# Design review: a helical minibinder for a Brevundimonas CPCC domain protein

The starting design is a 63-residue helical minibinder for which modelling finds no reliable placement on its target, a cysteine-rich CPCC domain-containing protein from an unclassified Brevundimonas.

Target sequence, possibly one domain of the protein: MNGLGGVTCACCGYRTLSEGPGGYEICRVCWWEDDPVQLASPLLRGGANTVSLAEAQLYFISAGVSDPSFTVHVRPPADDEVADPAWRPWNARMDAEGDRTIRTGLDYFHAVGLGPDSPYWLKA

Starting binder sequence: MSEILEGRILSPRQKRALNELIAMLIDLLENYDDSTDPEEFRAAVAFFLKNIYRIIRHADEDQ

The predicted pose of the binder on its target:
Amino acid sequence: MNGLGGVTCACCGYRTLSEGPGGYEICRVCWWEDDPVQLASPLLRGGANTVSLAEAQLYFISAGVSDPSFTVHVRPPADDEVADPAWRPWNARMDAEGDRTIRTGLDYFHAVGLGPDSPYWLKA
Amino acid sequence: MSEILEGRILSPRQKRALNELIAMLIDLLENYDDSTDPEEFRAAVAFFLKNIYRIIRHADEDQ
Repeated sequence: MNGLGGVTCACCGYRTLSEGPGGYEICRVCWWEDDPVQLASPLLRGGANTVSLAEAQLYFISAGVSDPSFTVHVRPPADDEVADPAWRPWNARMDAEGDRTIRTGLDYFHAVGLGPDSPYWLKA
Repeated sequence: MSEILEGRILSPRQKRALNELIAMLIDLLENYDDSTDPEEFRAAVAFFLKNIYRIIRHADEDQ
């Protein structure tokens, strides 16, 4: 943690989470669930969230919610849920996603554990 | 341990995430053999158990 409060939600970029990254916590602002596999593979559908992280970011930009089915749950960020200045939306030109098929428990673990634990927006 | 399931209600997506982690952990255990790196196996088991616990810990958040 950088001492600015919470952990950054990958979908909305606000520091809304109490643990992580990838702690399966639900962001109160956009209602995205912080699935470590979807964090590592932003185009993966069908994790903790039905939609991919990349899709959820687009929904948030357009409608303030990670998935239209959660519209009744979302709220604006609280005063202490500040935007992370390092965060940016996932971008296919800058953020290559490897062609990884998750078939086994080791594949799942490697999707999170063998790469850098850092989110895509923190990679140099 | 005694607080892990104390009156908690899992949402559909929390149930899906938990089912996925359990299925992957079962797959990891069923495919253990002489070629499996024991240190990597231990780390993977710990990863799955930790995240199963986290999902249950956050069960009331998706209400």

All structures and binding effects described here are computed, and only experiments could confirm them.

## 1. p.Leu21Tyr

Tyrosine replaces Leu21 in the binder's first helix, a residue with no assignable partners in the starting design. The mutation is expected to hurt. The binder's placement stays uncertain, so contacts offer no explanation.

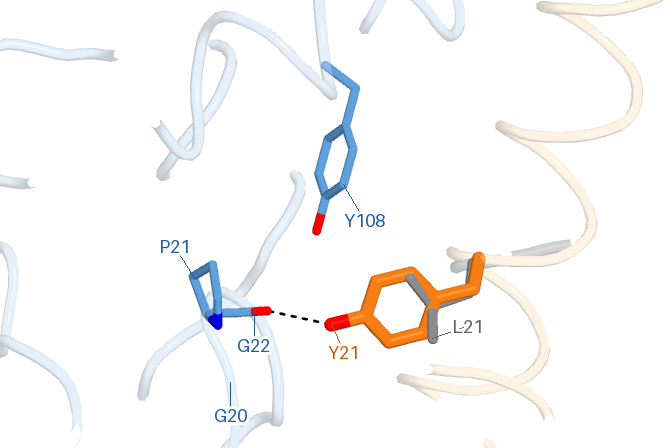
The p.Leu21Tyr site, with the old binder laid onto the new pose: old side chain gray, new one orange, and target Gly20, Pro21, Gly22 and Tyr108 blue. These views use one predicted model apiece and draw its polar contacts as dashes; a bond that most other predictions lack is treated as absent in the text.

## 2. p.Glu40Leu

In the second helix, acidic Glu40, whose contacts are likewise undefined, becomes hydrophobic leucine. This mutant is a poorer predicted binder than the start. It also lacks a dependable pose, leaving the cause open.

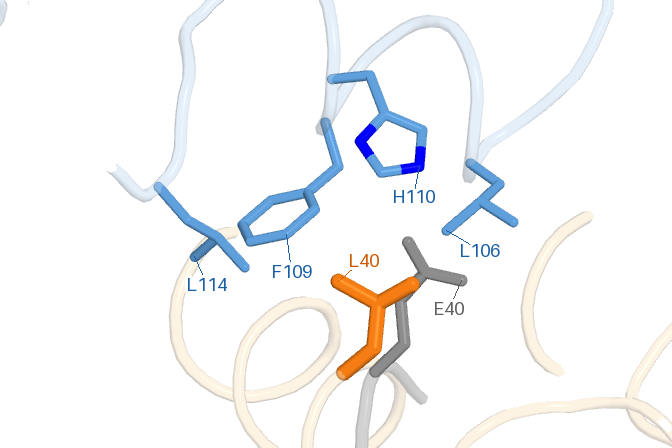
Mutation p.Glu40Leu with target Leu106, Phe109, His110 and Leu114.

## 3. p.Arg54Phe

An aromatic ring replaces the charge of Arg54, another second-helix residue without established partners. The change is predicted to impair binding. No trustworthy interface emerges to explain why, and the starting design remains the current lead.

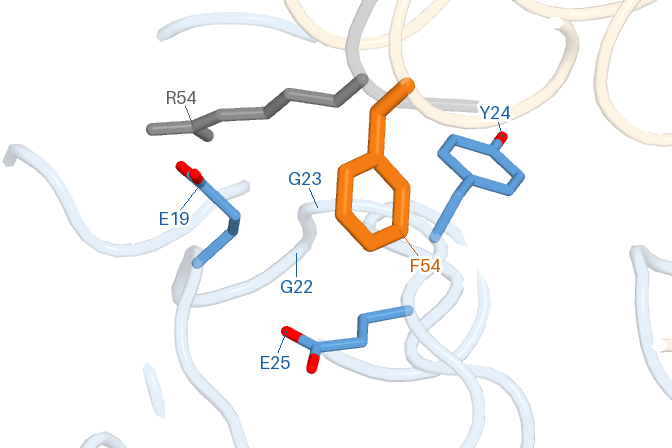
Mutation p.Arg54Phe with target Glu19 and Gly22 through Glu25.

## 4. p.Ala43Leu

Ala43, in the second helix and also without defined contacts, grows to leucine. Predicted binding is essentially unchanged, and the mutation is not kept. The leucine only grazes target Phe109, probably burying too little surface to matter.

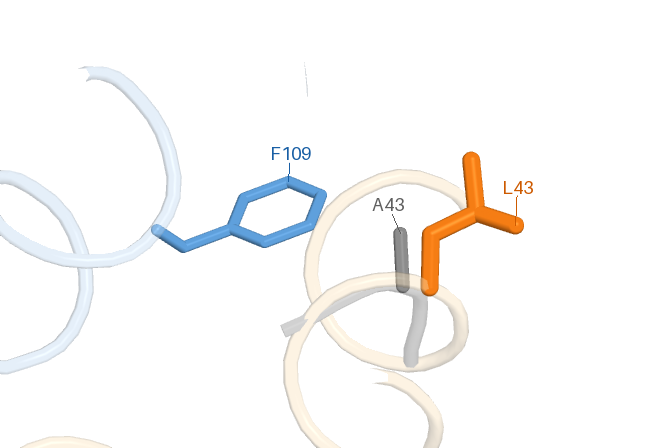
Mutation p.Ala43Leu with target Phe109.

## 5. p.Arg13Gln

Neutral glutamine replaces Arg13 in the first helix, where the starting model supports no firm contacts. The mutation is predicted to improve binding, and this mutant becomes the current lead.

The binder now has a credible pose. Its Gln13 hydrogen-bonds to the backbone of target Trp31 and rests against target Glu33, Ala48, Asn49 and Phe70. A compact, uncharged amide may fit this partly hydrophobic site more easily than arginine while still satisfying the backbone.

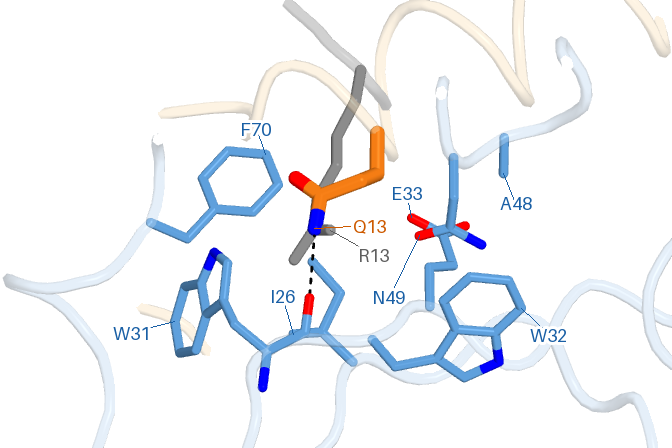
Mutation p.Arg13Gln with target residues including Trp31, Glu33, Ala48, Asn49 and Phe70.

## 6. p.Arg16Leu

First-helix Arg16 hydrogen-bonds to the backbone of target Gly46 and Gly47 and lies against Gly46 and Ala48 in that loop. Replacing it with leucine is predicted to diminish binding sharply, so arginine stays.

The mutant no longer settles into a reliable pose. Leucine's side chain cannot form hydrogen bonds, which suggests that this glycine-rich loop needs a polar partner.

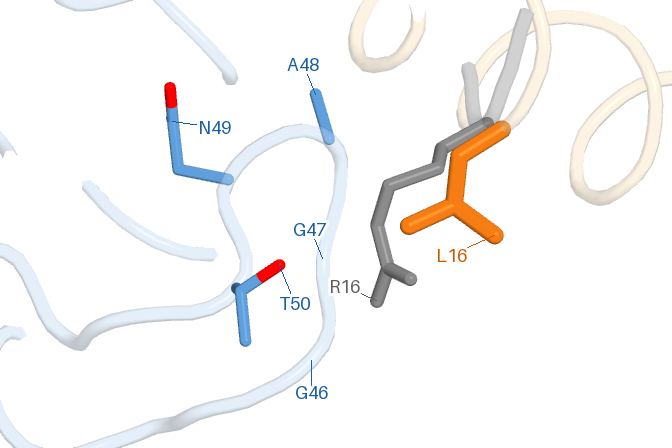
Mutation p.Arg16Leu, laid onto the earlier design's pose, with target Gly46 through Thr50.

## 7. p.Glu20Gln

Glu20, in the first helix, touches target Tyr108 and sits near the similarly charged target Asp35. Changing it to glutamine is expected to help, and the mutation joins p.Arg13Gln in the current lead.

Gln20 makes only light contact with target Asp35, Gly46 through Ala48, and Tyr108, while binder Ala17 gains packing against target Ala48. The likeliest benefit is relief of charge repulsion, since glutamine has nearly the shape of glutamate without its charge.

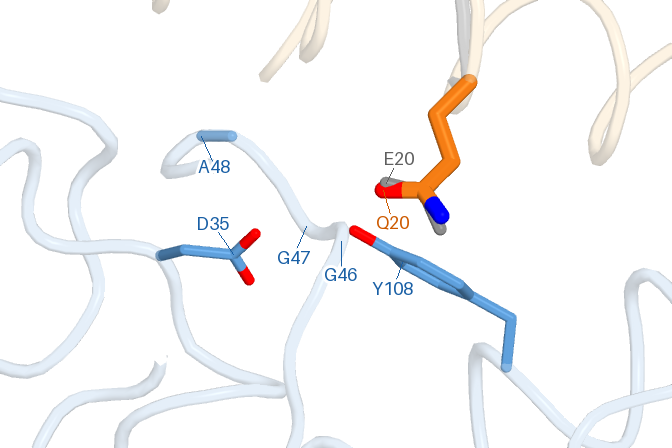
Mutation p.Glu20Gln with target Asp35, Gly46, Gly47, Ala48 and Tyr108.

## 8. p.Arg54Ser

In the current lead, Arg54 forms a salt bridge with target Glu19 and leans on target Gly23. The serine mutant is a much poorer predicted binder and is set aside.

Ser54 hydrogen-bonds to the backbone of target Gly23, but the salt bridge is gone. Elsewhere, binder Phe47 gains contact with target Gly113, and binder Leu28 loses contact with target Gly105. The new bond apparently cannot replace the charge pair, though the shifted packing may also contribute.

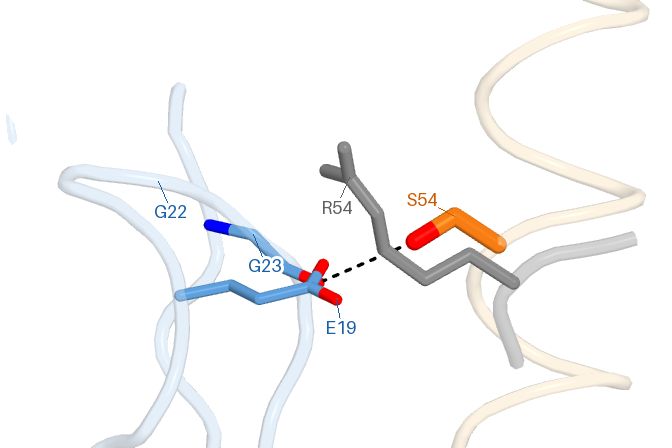
Mutation p.Arg54Ser with target Glu19, Gly22 and Gly23.

## 9. p.Ala44Tyr

Tyrosine replaces second-helix Ala44, whose methyl group sits against target Phe109. This is expected to hurt badly, and alanine is retained. The binder loses its well-defined placement, plausibly because a large ring cannot fit where the two proteins' helices approach closely.

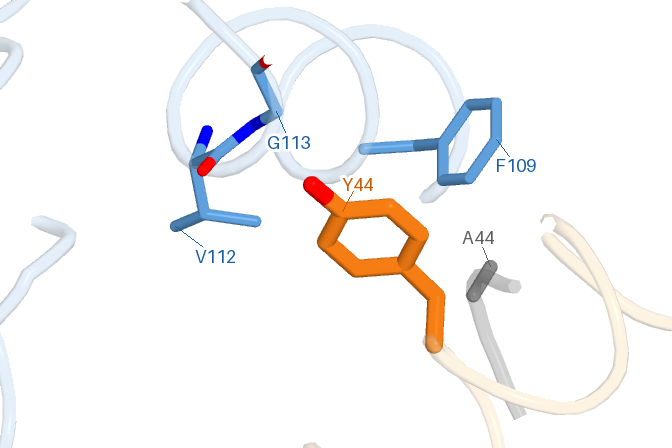
Mutation p.Ala44Tyr with target Phe109, Val112 and Gly113.

## 10. p.Arg54Gln

Binder Arg54, the partner of target Glu19 and Gly23, now becomes glutamine. The mutation is predicted to impair binding severely and is dropped.

Gln54 merely brushes those two residues. Together with the serine result, this suggests that polarity alone is insufficient and that the position depends on arginine's charge and reach.

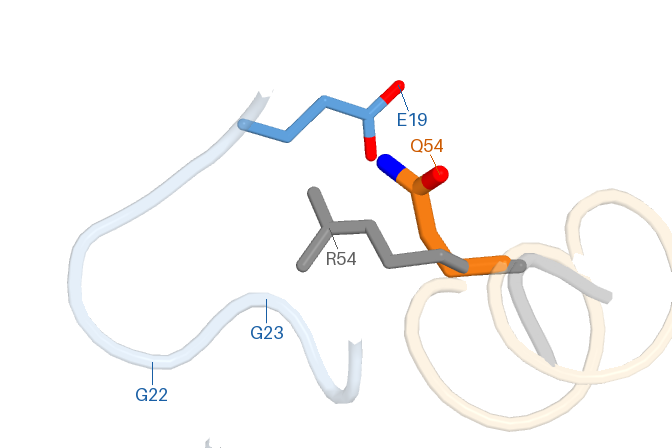
Mutation p.Arg54Gln with target Glu19, Gly22 and Gly23.

## 11. p.Leu21Ile

Binder Leu21 nestles against target Tyr24 and Tyr108 in the current lead. Its isomer isoleucine is predicted to diminish binding, so leucine stays.

Ile21 keeps the contact with target Tyr24 but loses Tyr108. Branching closer to the backbone probably prevents it from spanning both rings, despite its similar hydrophobicity.

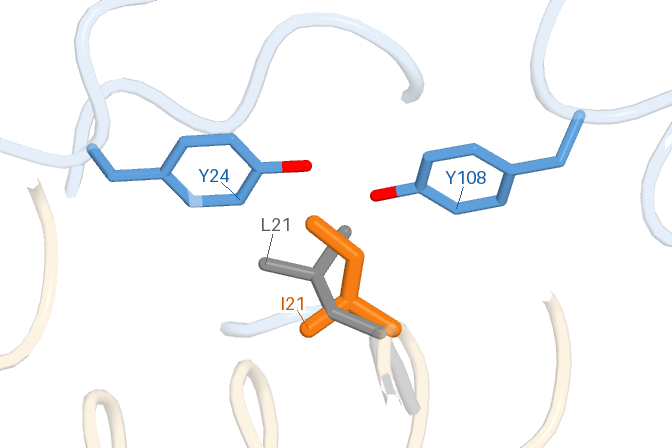
Mutation p.Leu21Ile with target Tyr24 and Tyr108.

## 12. p.Gln14His

First-helix Gln14 contacts target Ile26 and uses its own backbone to hydrogen-bond to target Glu33. Histidine here is predicted to boost binding and is carried forward in the current lead.

His14 preserves both interactions and adds packing and a side-chain hydrogen bond with target Glu33. Binder Gln13 also gains contact with target Ile26. The rigid imidazole ring likely helps by offering a flat surface and a polar nitrogen together.

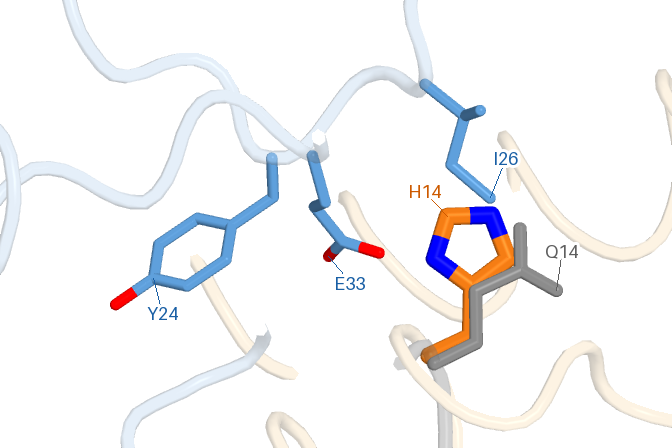
Mutation p.Gln14His with target Tyr24, Ile26 and Glu33.

## 13. p.Gln13Arg

Binder Gln13 now touches target Ile26, Glu33, Ala48 and Phe70 and bonds to the backbone of target Trp31. Restoring the original arginine gives a far poorer predicted binder, so glutamine remains.

Arg13 keeps the backbone bond and adds a hydrogen bond to target Asn49, but no longer lies against target Glu33. Binder His14 also loses its hydrogen bonds to that glutamate, and binder Arg16 loses its packing with target Ala48. The longer side chain seems to make its own contacts at its neighbours' expense.

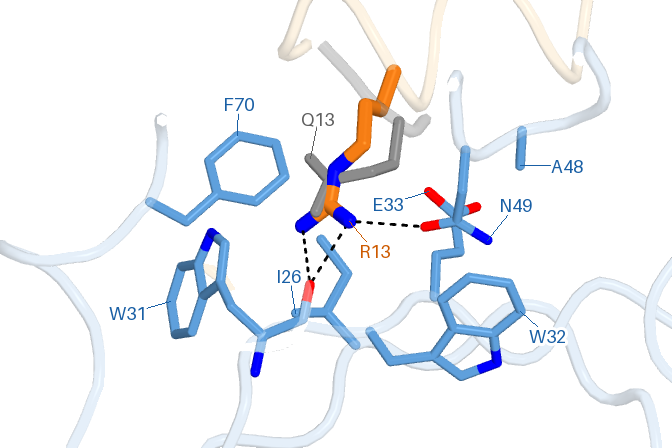
Mutation p.Gln13Arg with target residues including Ile26, Trp31, Glu33, Ala48 and Asn49.

## 14. p.Asp27Gln

First-helix Asp27 rests on target Thr104 and hydrogen-bonds to the backbone of target Gly105. Glutamine leaves predicted binding about the same and is not adopted.

Gln27 reproduces both contacts, so the negative charge appears dispensable. Binder His58 loses its hydrogen bond and packing with target Glu19, without an evident net cost.

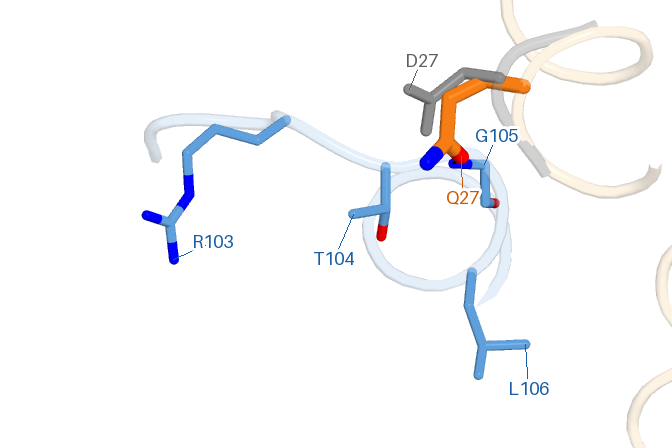
Mutation p.Asp27Gln with target Arg103 through Leu106.

## 15. p.Asn51His

Histidine replaces second-helix Asn51, which lies against target Tyr24. The change is expected to hurt, and the current lead stands. His51 touches the same tyrosine, so the contacts do not account for the loss.

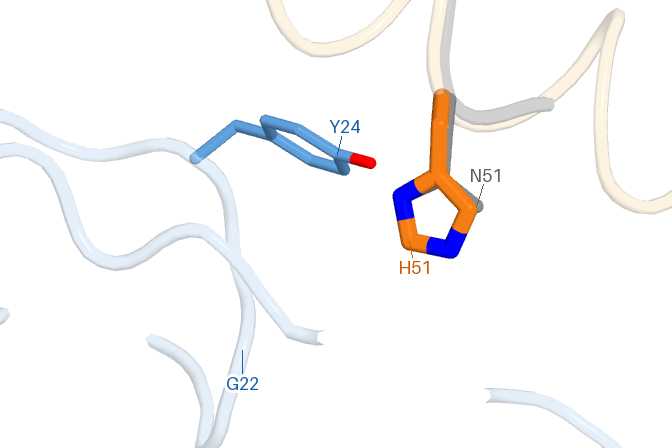
Mutation p.Asn51His with target Gly22 and Tyr24.

## 16. p.Arg57Tyr

Second-helix Arg57 forms a salt bridge with target Glu19. Tyrosine in its place is predicted to be roughly neutral and is not kept.

Tyr57 has no persistent contact with the target. The lost bridge therefore looks secondary, perhaps because binder Arg54 already pairs with the same glutamate.

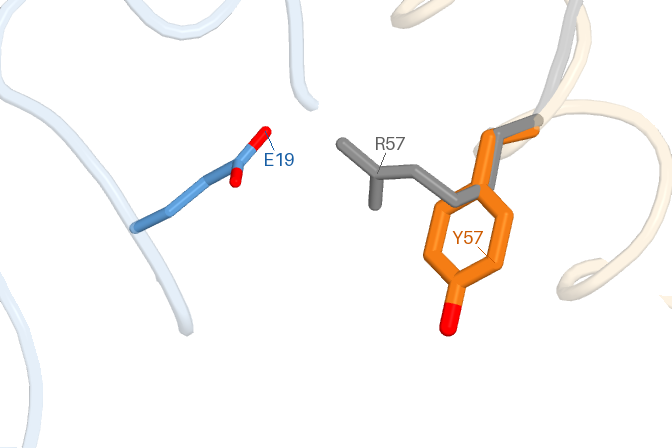
Mutation p.Arg57Tyr with target Glu19.

## 17. p.Arg16Ser

In the current lead, Arg16 hydrogen-bonds to the backbone of target Gly47 and touches target Ala48. Shortening it to serine is predicted to impair binding, so arginine is retained.

Ser16 keeps both interactions, which may be why the penalty is milder than with leucine. The contacts do not explain the remaining loss, although arginine's length or charge could matter.

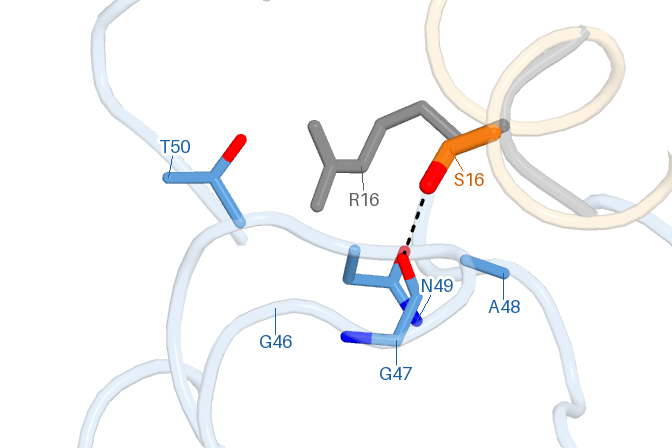
Mutation p.Arg16Ser with target Gly46 through Thr50.

## The final design

The best design is mutant 12, combining p.Arg13Gln, p.Gln14His and p.Glu20Gln. It is a far better predicted binder than the start, with a confidently modelled interface involving both helices.

Final binder sequence: MSEILEGRILSPQHKRALNQLIAMLIDLLENYDDSTDPEEFRAAVAFFLKNIYRIIRHADEDQ

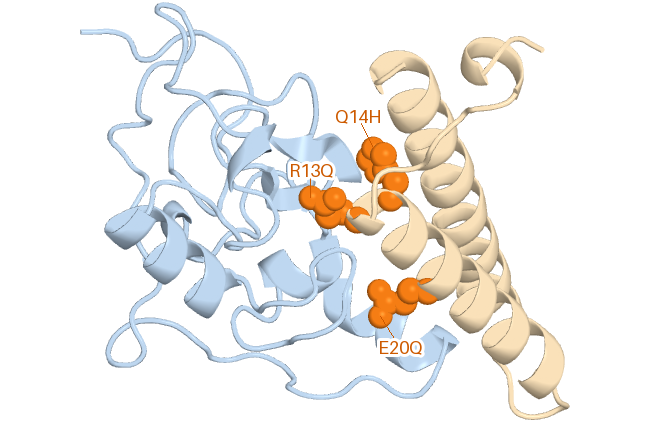
The final complex, with the target pale blue, the binder pale orange and side chains that differ from the start as orange spheres.

## What this target wants from a binder

Along the binder's first helix, the predictions favor well-fitted polar side chains. These are glutamine at 13 for the backbone of target Trp31, histidine at 14 for target Glu33, arginine at 16 for the loop around target Gly47, and a neutral amide at 20 near target Asp35.

In the modelled hydrophobic centre, binder Leu21 spans target Tyr24 and Tyr108, and the small binder Ala44 meets target Phe109. Binder Met24, Leu28, Phe47 and Phe48 cover the target helix from Gly105 to Val112, although no mutation tests them.

On the second helix, the predictions strongly favor arginine at 54 opposite target Glu19. They also prefer asparagine to histidine at 51 and, in the starting design, glutamate to leucine at 40, where the final model has a hydrogen bond to target His110. Binder positions 27, 43 and 57 each tolerate the substitution tried.

The predictions argue against arginine at 13, leucine or serine at 16, a negative charge at 20, isoleucine or tyrosine at 21, a bulky ring at 44 and an uncharged residue at 54.